Client: The target is cytidine deaminase from Parabasalia: MAYHTSDEDIKRLFEVASAKKVNSYSPYSHFRVSAALLCRDGSIINGVNVENCSYPNGCCAERSAIYSAISQGYKDFVAILITSDMKDDFIYPCGMCRQVIAEWGNLEVISTKADGKEIKRYHISDLLPEASTPADLTK

The starting nanobody, numbered sequentially rather than by an antibody scheme, is: QVQLVESGGGLVQPGGSLRLSCAASRSLSRFDSMGWYRQAPGKERESVASHIVDVDDYYADSVKGRFTISRDNAKNTVYLQMNSLKPEDTAVYYCTTLDKISRAMSWGQGTQVTVSS

Computed backbone of the complex, before any changes:
Amino acid sequence: MAYHTSDEDIKRLFEVASAKKVNSYSPYSHFRVSAALLCRDGSIINGVNVENCSYPNGCCAERSAIYSAISQGYKDFVAILITSDMKDDFIYPCGMCRQVIAEWGNLEVISTKADGKEIKRYHISDLLPEASTPADLTK
Amino acid sequence: QVQLVESGGGLVQPGGSLRLSCAASRSLSRFDSMGWYRQAPGKERESVASHIVDVDDYYADSVKGRFTISRDNAKNTVYLQMNSLKPEDTAVYYCTTLDKISRAMSWGQGTQVTVSS
């Protein structure tokens, strides 16, 4: 069954992501993005975008959160919330981030506007249908 | 990959004006951020101005009130209007974009601006 993030947890995720957005390293675009990854045990791991002068070396907020969580020993991810400075528009994961998120299951993906009052909800399967998964490797 | 071509640089006296143009190979609606940075010889790059979708424009403190970023969506072109130019504005100016979907940064080849008597 696809995970459904409670309103309480959405609020917690947004509070973490929004508070940490200041840590974004985006000196080239000035476009700040922050993500909060929810583990099944209730832990929340933050990530922000980290730009580099050579594009292939940069890292999106979503991947920063997942990579940080794994390196700290967290597992069993259920949702990820993404926010930016945009007041009237929603941010969506890029294609690379969608595939990285999909590795960990059919996570709920939640996008908010900057103030957190309006949200959009997806599961990663909605954003990357026919994604490569670990199960595909055993076929 | 997005191609960006800057133009409009040149030699200008202190107090003068220039308008830089950056023609993009894609619709400007593809970008979350479009902007300019500059690099003077022997100096680190610095961001000058950025148009960020649905956010107030960014300007470096050194150019606030003198430079204005704008765009023409029909021409896929970003502009930097530079007024009251000073010798310290001398640099190569680069156009930058952040693709909304791939989150890839792209950079132009740059245009030289020289402010001297």

Consultant: Every structure and change in binding discussed here is a prediction, not a measurement.

Client: What does the first step, S50T/V53Y in the binder's CDR2, do?

Consultant: It scores above the start and is kept. T50 rests against target H30, while Y53 lies along target M86 and D89, giving D89 a hydrogen bond that valine's side chain cannot offer. The start has no reliable placement for comparison, and neither mutation can take the credit alone.

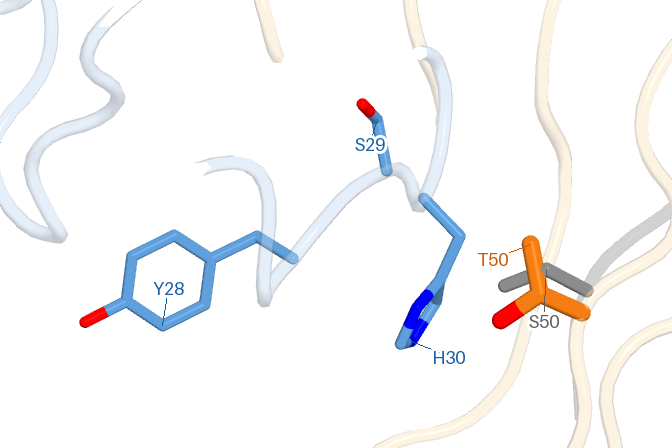
S50T beside target Y28, S29 and H30, with the old side chain gray, the new one orange and target residues blue. Dashes in these pictures mark polar contacts in a single prediction; only those that persist from model to model count as bonds in the text.

Client: What about adding T96I/R103I in CDR3?

Consultant: The pair is predicted to strengthen binding and carries forward. T96 only grazes target Y28, whereas I96 settles against it, plausibly a better nonpolar partner for the ring. Position 103 gives up arginine's contacts with target F31, C60 and C94 and just brushes Y55. Elsewhere, binder I52 and V55 reach target F31, so the gain may involve a wider adjustment.

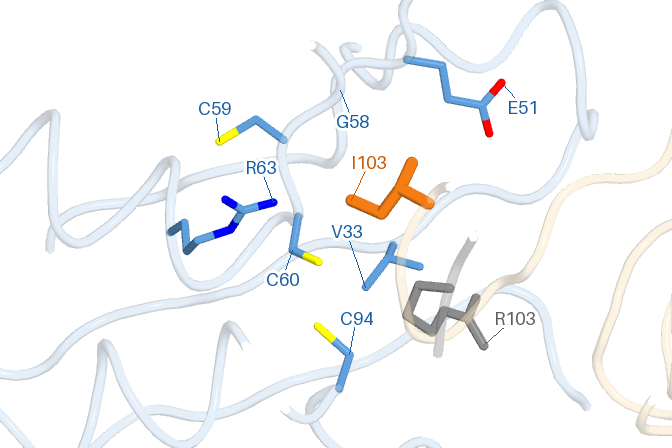
R103I near target E51, C60 and C94.

Client: And L98I/I101R/M105L, in the same loop?

Consultant: This scores above the best design so far and replaces it. I98 adds target Y28 and E51 to leucine's contact with S29. R101 still touches target C94, but its long, positive side chain also reaches I91, forms a salt bridge with E62 and hydrogen-bonds to Y92's backbone. L105, like methionine, meets target Y28 and C53. Their separate contributions are unresolved.

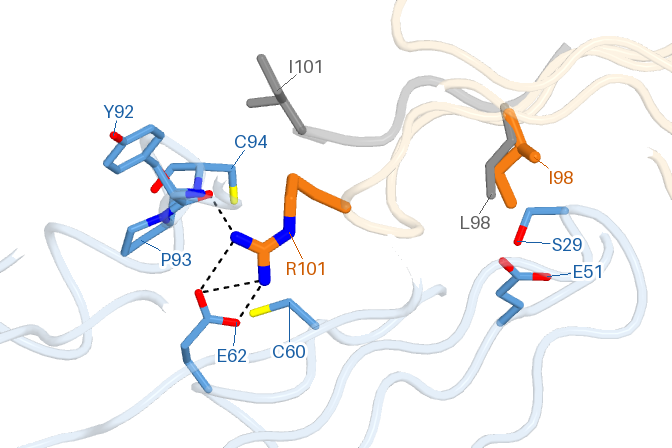
I101R and L98I with target S29, E51, E62, Y92 and C94.

Client: How does I103F fare?

Consultant: It scores about level, so I103 stays. Isoleucine by now sits against target P56, while the larger ring meets G58, C59 and C60. Hydrogen bonds from binder S102 and W107 disappear, perhaps cancelling any benefit.

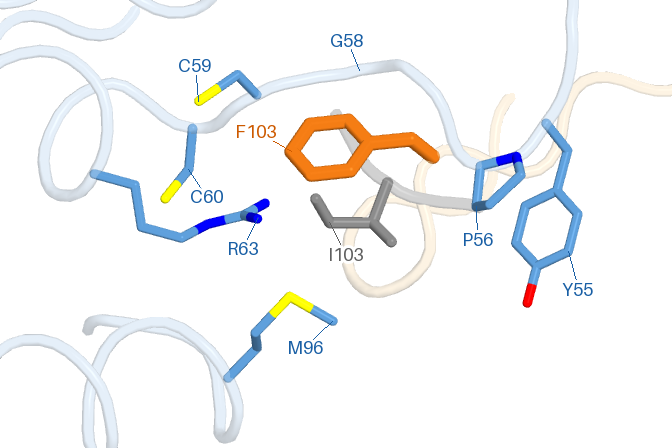
I103F among target P56, G58, C59 and C60.

Client: And I103L?

Consultant: Predicted binding hardly changes, and the mutation is left out. Leucine also trades target P56 for G58, C59 and C60, while binder R101 loses its salt bridge and its hydrogen bond to the target backbone. Position 103 seems to accept several hydrophobic shapes.

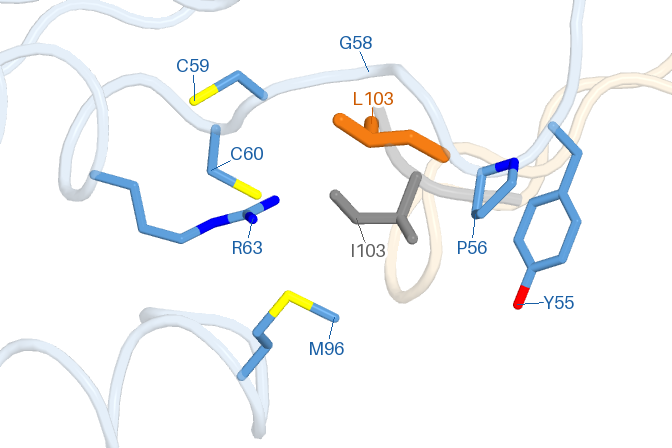
I103L beside target P56, G58, C59 and C60.

Client: What happens with Y58L/I103V?

Consultant: It scores far below the best design so far. In CDR2, L58 touches target H30 as tyrosine does, while the shorter V103 leaves target P56 and only skims G58 and C60. Either the lost ring or the looser fit could be responsible.

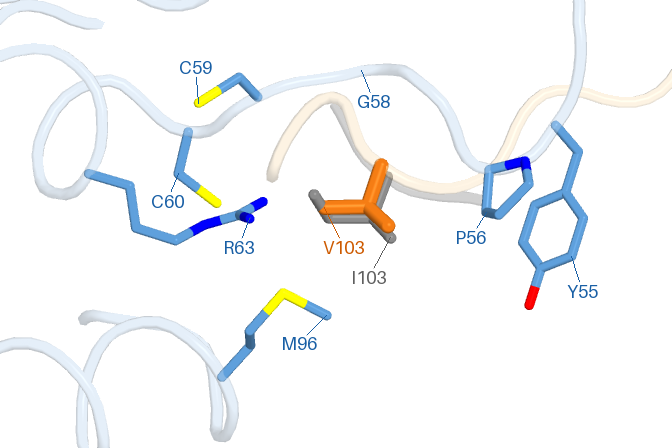
I103V near target P56, G58 and C60.

Client: What does R101H do?

Consultant: The result is roughly a tie, and R101 remains. Histidine keeps the contact with target C94 but loses E62, I91 and Y92. The salt bridge, however attractive it looks, therefore appears dispensable.

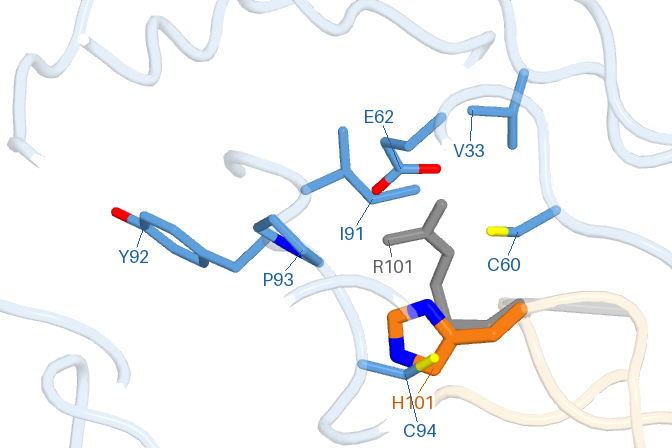
R101H with target E62, I91, Y92 and C94.

Client: How about Y58S/R101T?

Consultant: This step is predicted to weaken binding greatly. The small S58 still touches target H30. T101 keeps target C94 and makes a backbone-to-backbone hydrogen bond with C60, but loses arginine's other partners. Since histidine loses those at no clear cost, suspicion leans toward position 58.

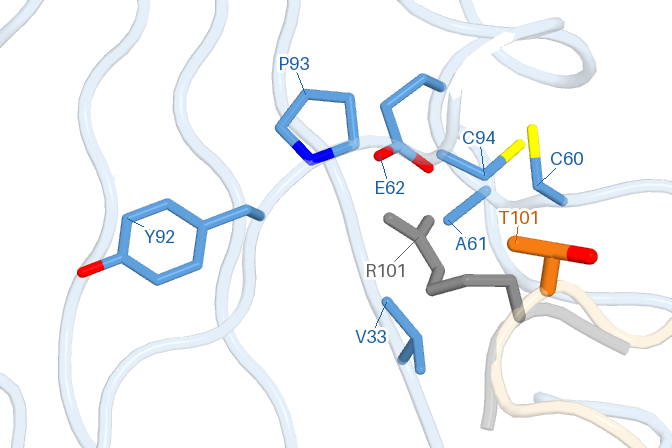
R101T near target C60, E62 and C94.

Client: And Y58E/I98L/I103Y?

Consultant: Together they score far below the best design so far. E58 stays against target H30, L98 exchanges target Y28 and E51 for F31, and Y103 meets target G58 instead of P56. Binder R101 also loses its salt bridge. Y58 is replaced again, but too much changes to assign blame.

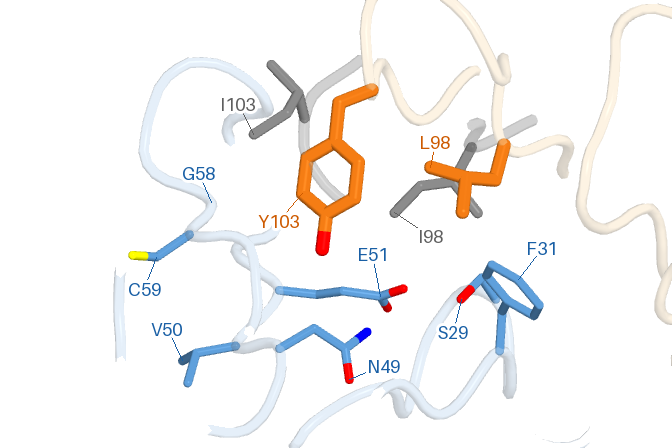
I103Y and I98L with target S29, F31, E51 and G58.

Client: What comes of S33G, in CDR1?

Consultant: It scores below the best design so far, so serine stays. S33 rests against target S29, whereas glycine, lacking a side chain, makes no lasting contact. Some new contacts appear elsewhere, but binder Y37 loses its hold on target P27 and Y28, and binder T50 leaves target H30. The serine may help seat its neighbors along this target loop.

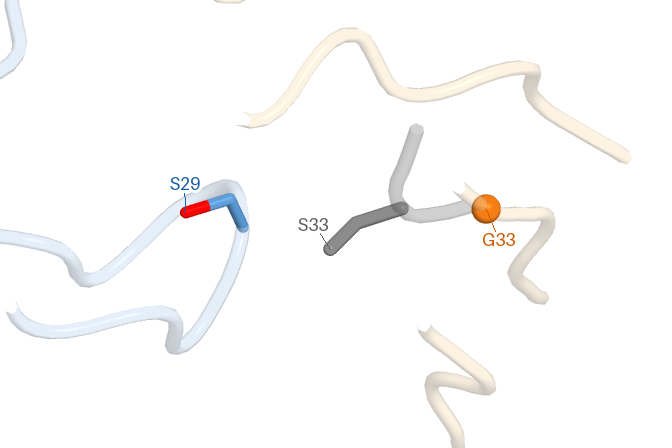
S33G beside target S29.

Client: What does Y58L do by itself?

Consultant: It is predicted to weaken binding sharply and is dropped. Leucine still touches target H30, and binder S33 even gains a hydrogen bond, so the contacts alone do not explain the drop. Tyrosine's flat ring may suit histidine in a way leucine, serine and glutamate cannot. Its loss could account for the earlier steps that replace it.

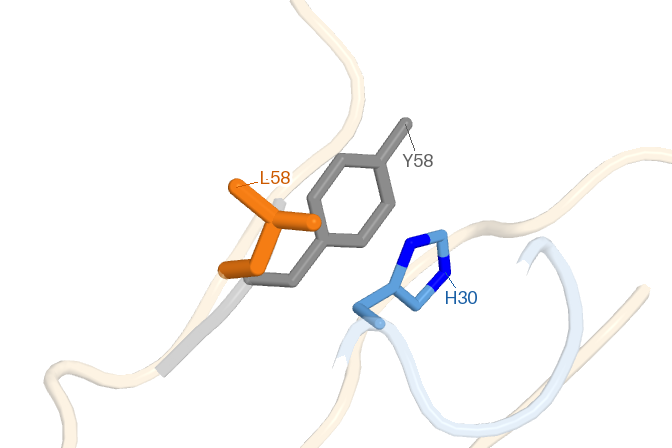
Y58L next to target H30.

Client: And L105I, back in CDR3?

Consultant: This one scores above the best design so far and takes its place. Isoleucine keeps leucine's contacts with target Y28 and C53 and adds S54 and Y55. Binder S33 also gains a hydrogen bond to the backbone of target S29. The two side chains are the same size, so branching nearer the backbone probably gives a better fit to this surface.

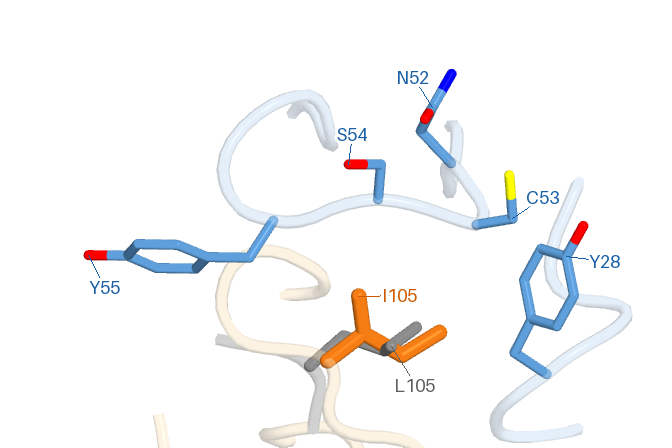
L105I with target Y28, C53, S54 and Y55.

Client: How does S33T/Y53L/R101Y compare?

Consultant: It scores far below the best design so far. T33 still touches target S29 but loses the hydrogen bond. L53 only grazes target M86 and lacks the hydroxyl that can bond to D89. Y101 lies against target P93 and C94, giving up E62, I91 and Y92. A new salt bridge from binder R30 to target D89 apparently cannot make up for these losses, though no one mutation can be singled out.

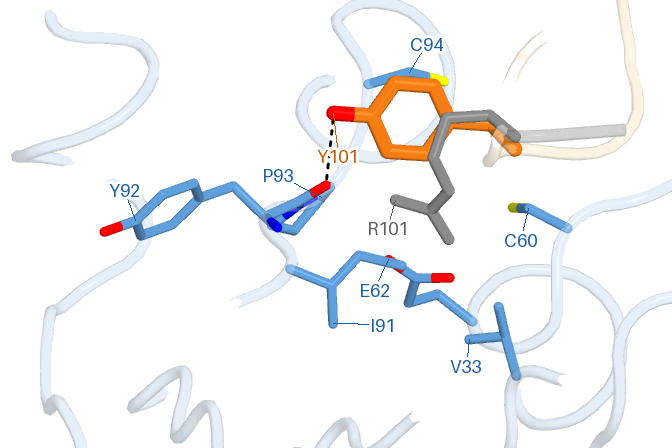
R101Y near target E62, P93 and C94.

Client: What about R101I/I103R, which restores both starting residues?

Consultant: The swap is predicted to weaken binding and is not kept. I101 finds no consistent partner, and R103 leaves target P56 and G58 for a salt bridge with E51. Binder I98, K100 and S102 each lose a contact too. The net charge is unchanged, which suggests that what matters is where the charged and hydrophobic side chains sit.

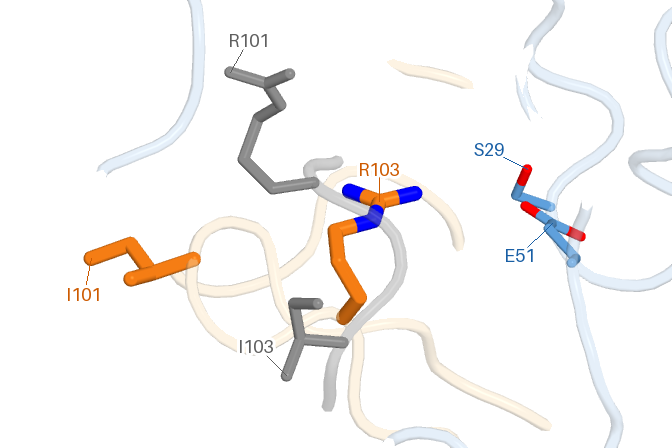
R101I and I103R near target S29 and E51, with the old binder laid onto the new pose.

Client: And D54Y/I96P/I105L?

Consultant: It scores far below the best design so far, and the binder no longer has a reliable placement, so only the old contacts offer clues. D54 hydrogen-bonds to the backbone of target K87, D88 and D89, despite D88's like charge, and a bulky tyrosine may not fit there. Proline could distort the binder's backbone where I96 meets target Y28, and I105L undoes an earlier gain. Their shares of the loss are unknown.

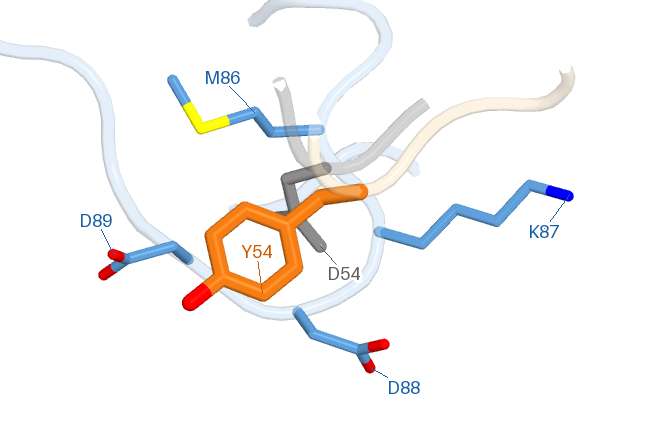
D54Y with target M86, K87, D88 and D89.

Client: Which design is best overall?

Consultant: The one carrying S50T/V53Y/T96I/L98I/I101R/R103I/M105I. It scores far above the start and has a confidently predicted interface. Its sequence is: QVQLVESGGGLVQPGGSLRLSCAASRSLSRFDSMGWYRQAPGKERESVATHIYDVDDYYADSVKGRFTISRDNAKNTVYLQMNSLKPEDTAVYYCITIDKRSIAISWGQGTQVTVSS

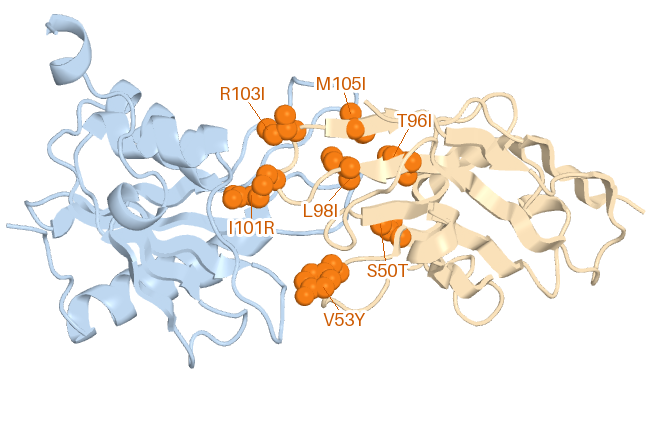
The whole final complex, with the target pale blue, the binder pale orange and side chains that differ from the start as orange spheres.

Client: So what does this target want from a binder?

Consultant: The predictions favor a close fit around the target loop from P27 to F31. On the binder, that means tyrosine at 58 and threonine at 50 against target H30, serine at 33 against target S29, and isoleucines at 96, 98 and 105 around target Y28. Single mutations support Y58, S33 and I105, while the others arrive in groups.

Along target M86 to D89, the favored design offers hydrogen bonds from binder Y53 and D54. Binder position 101 takes arginine or histidine beside target C94, and 103 takes a sizeable hydrophobic residue, whether isoleucine, leucine or phenylalanine, near target P56 to C60.

The predictions argue against replacing Y58, putting glycine at 33, returning to leucine at 105 or swapping the residues at 101 and 103. Leucine at 53, tyrosine at 54 and proline at 96 are suspect too, though each appears only alongside other mutations.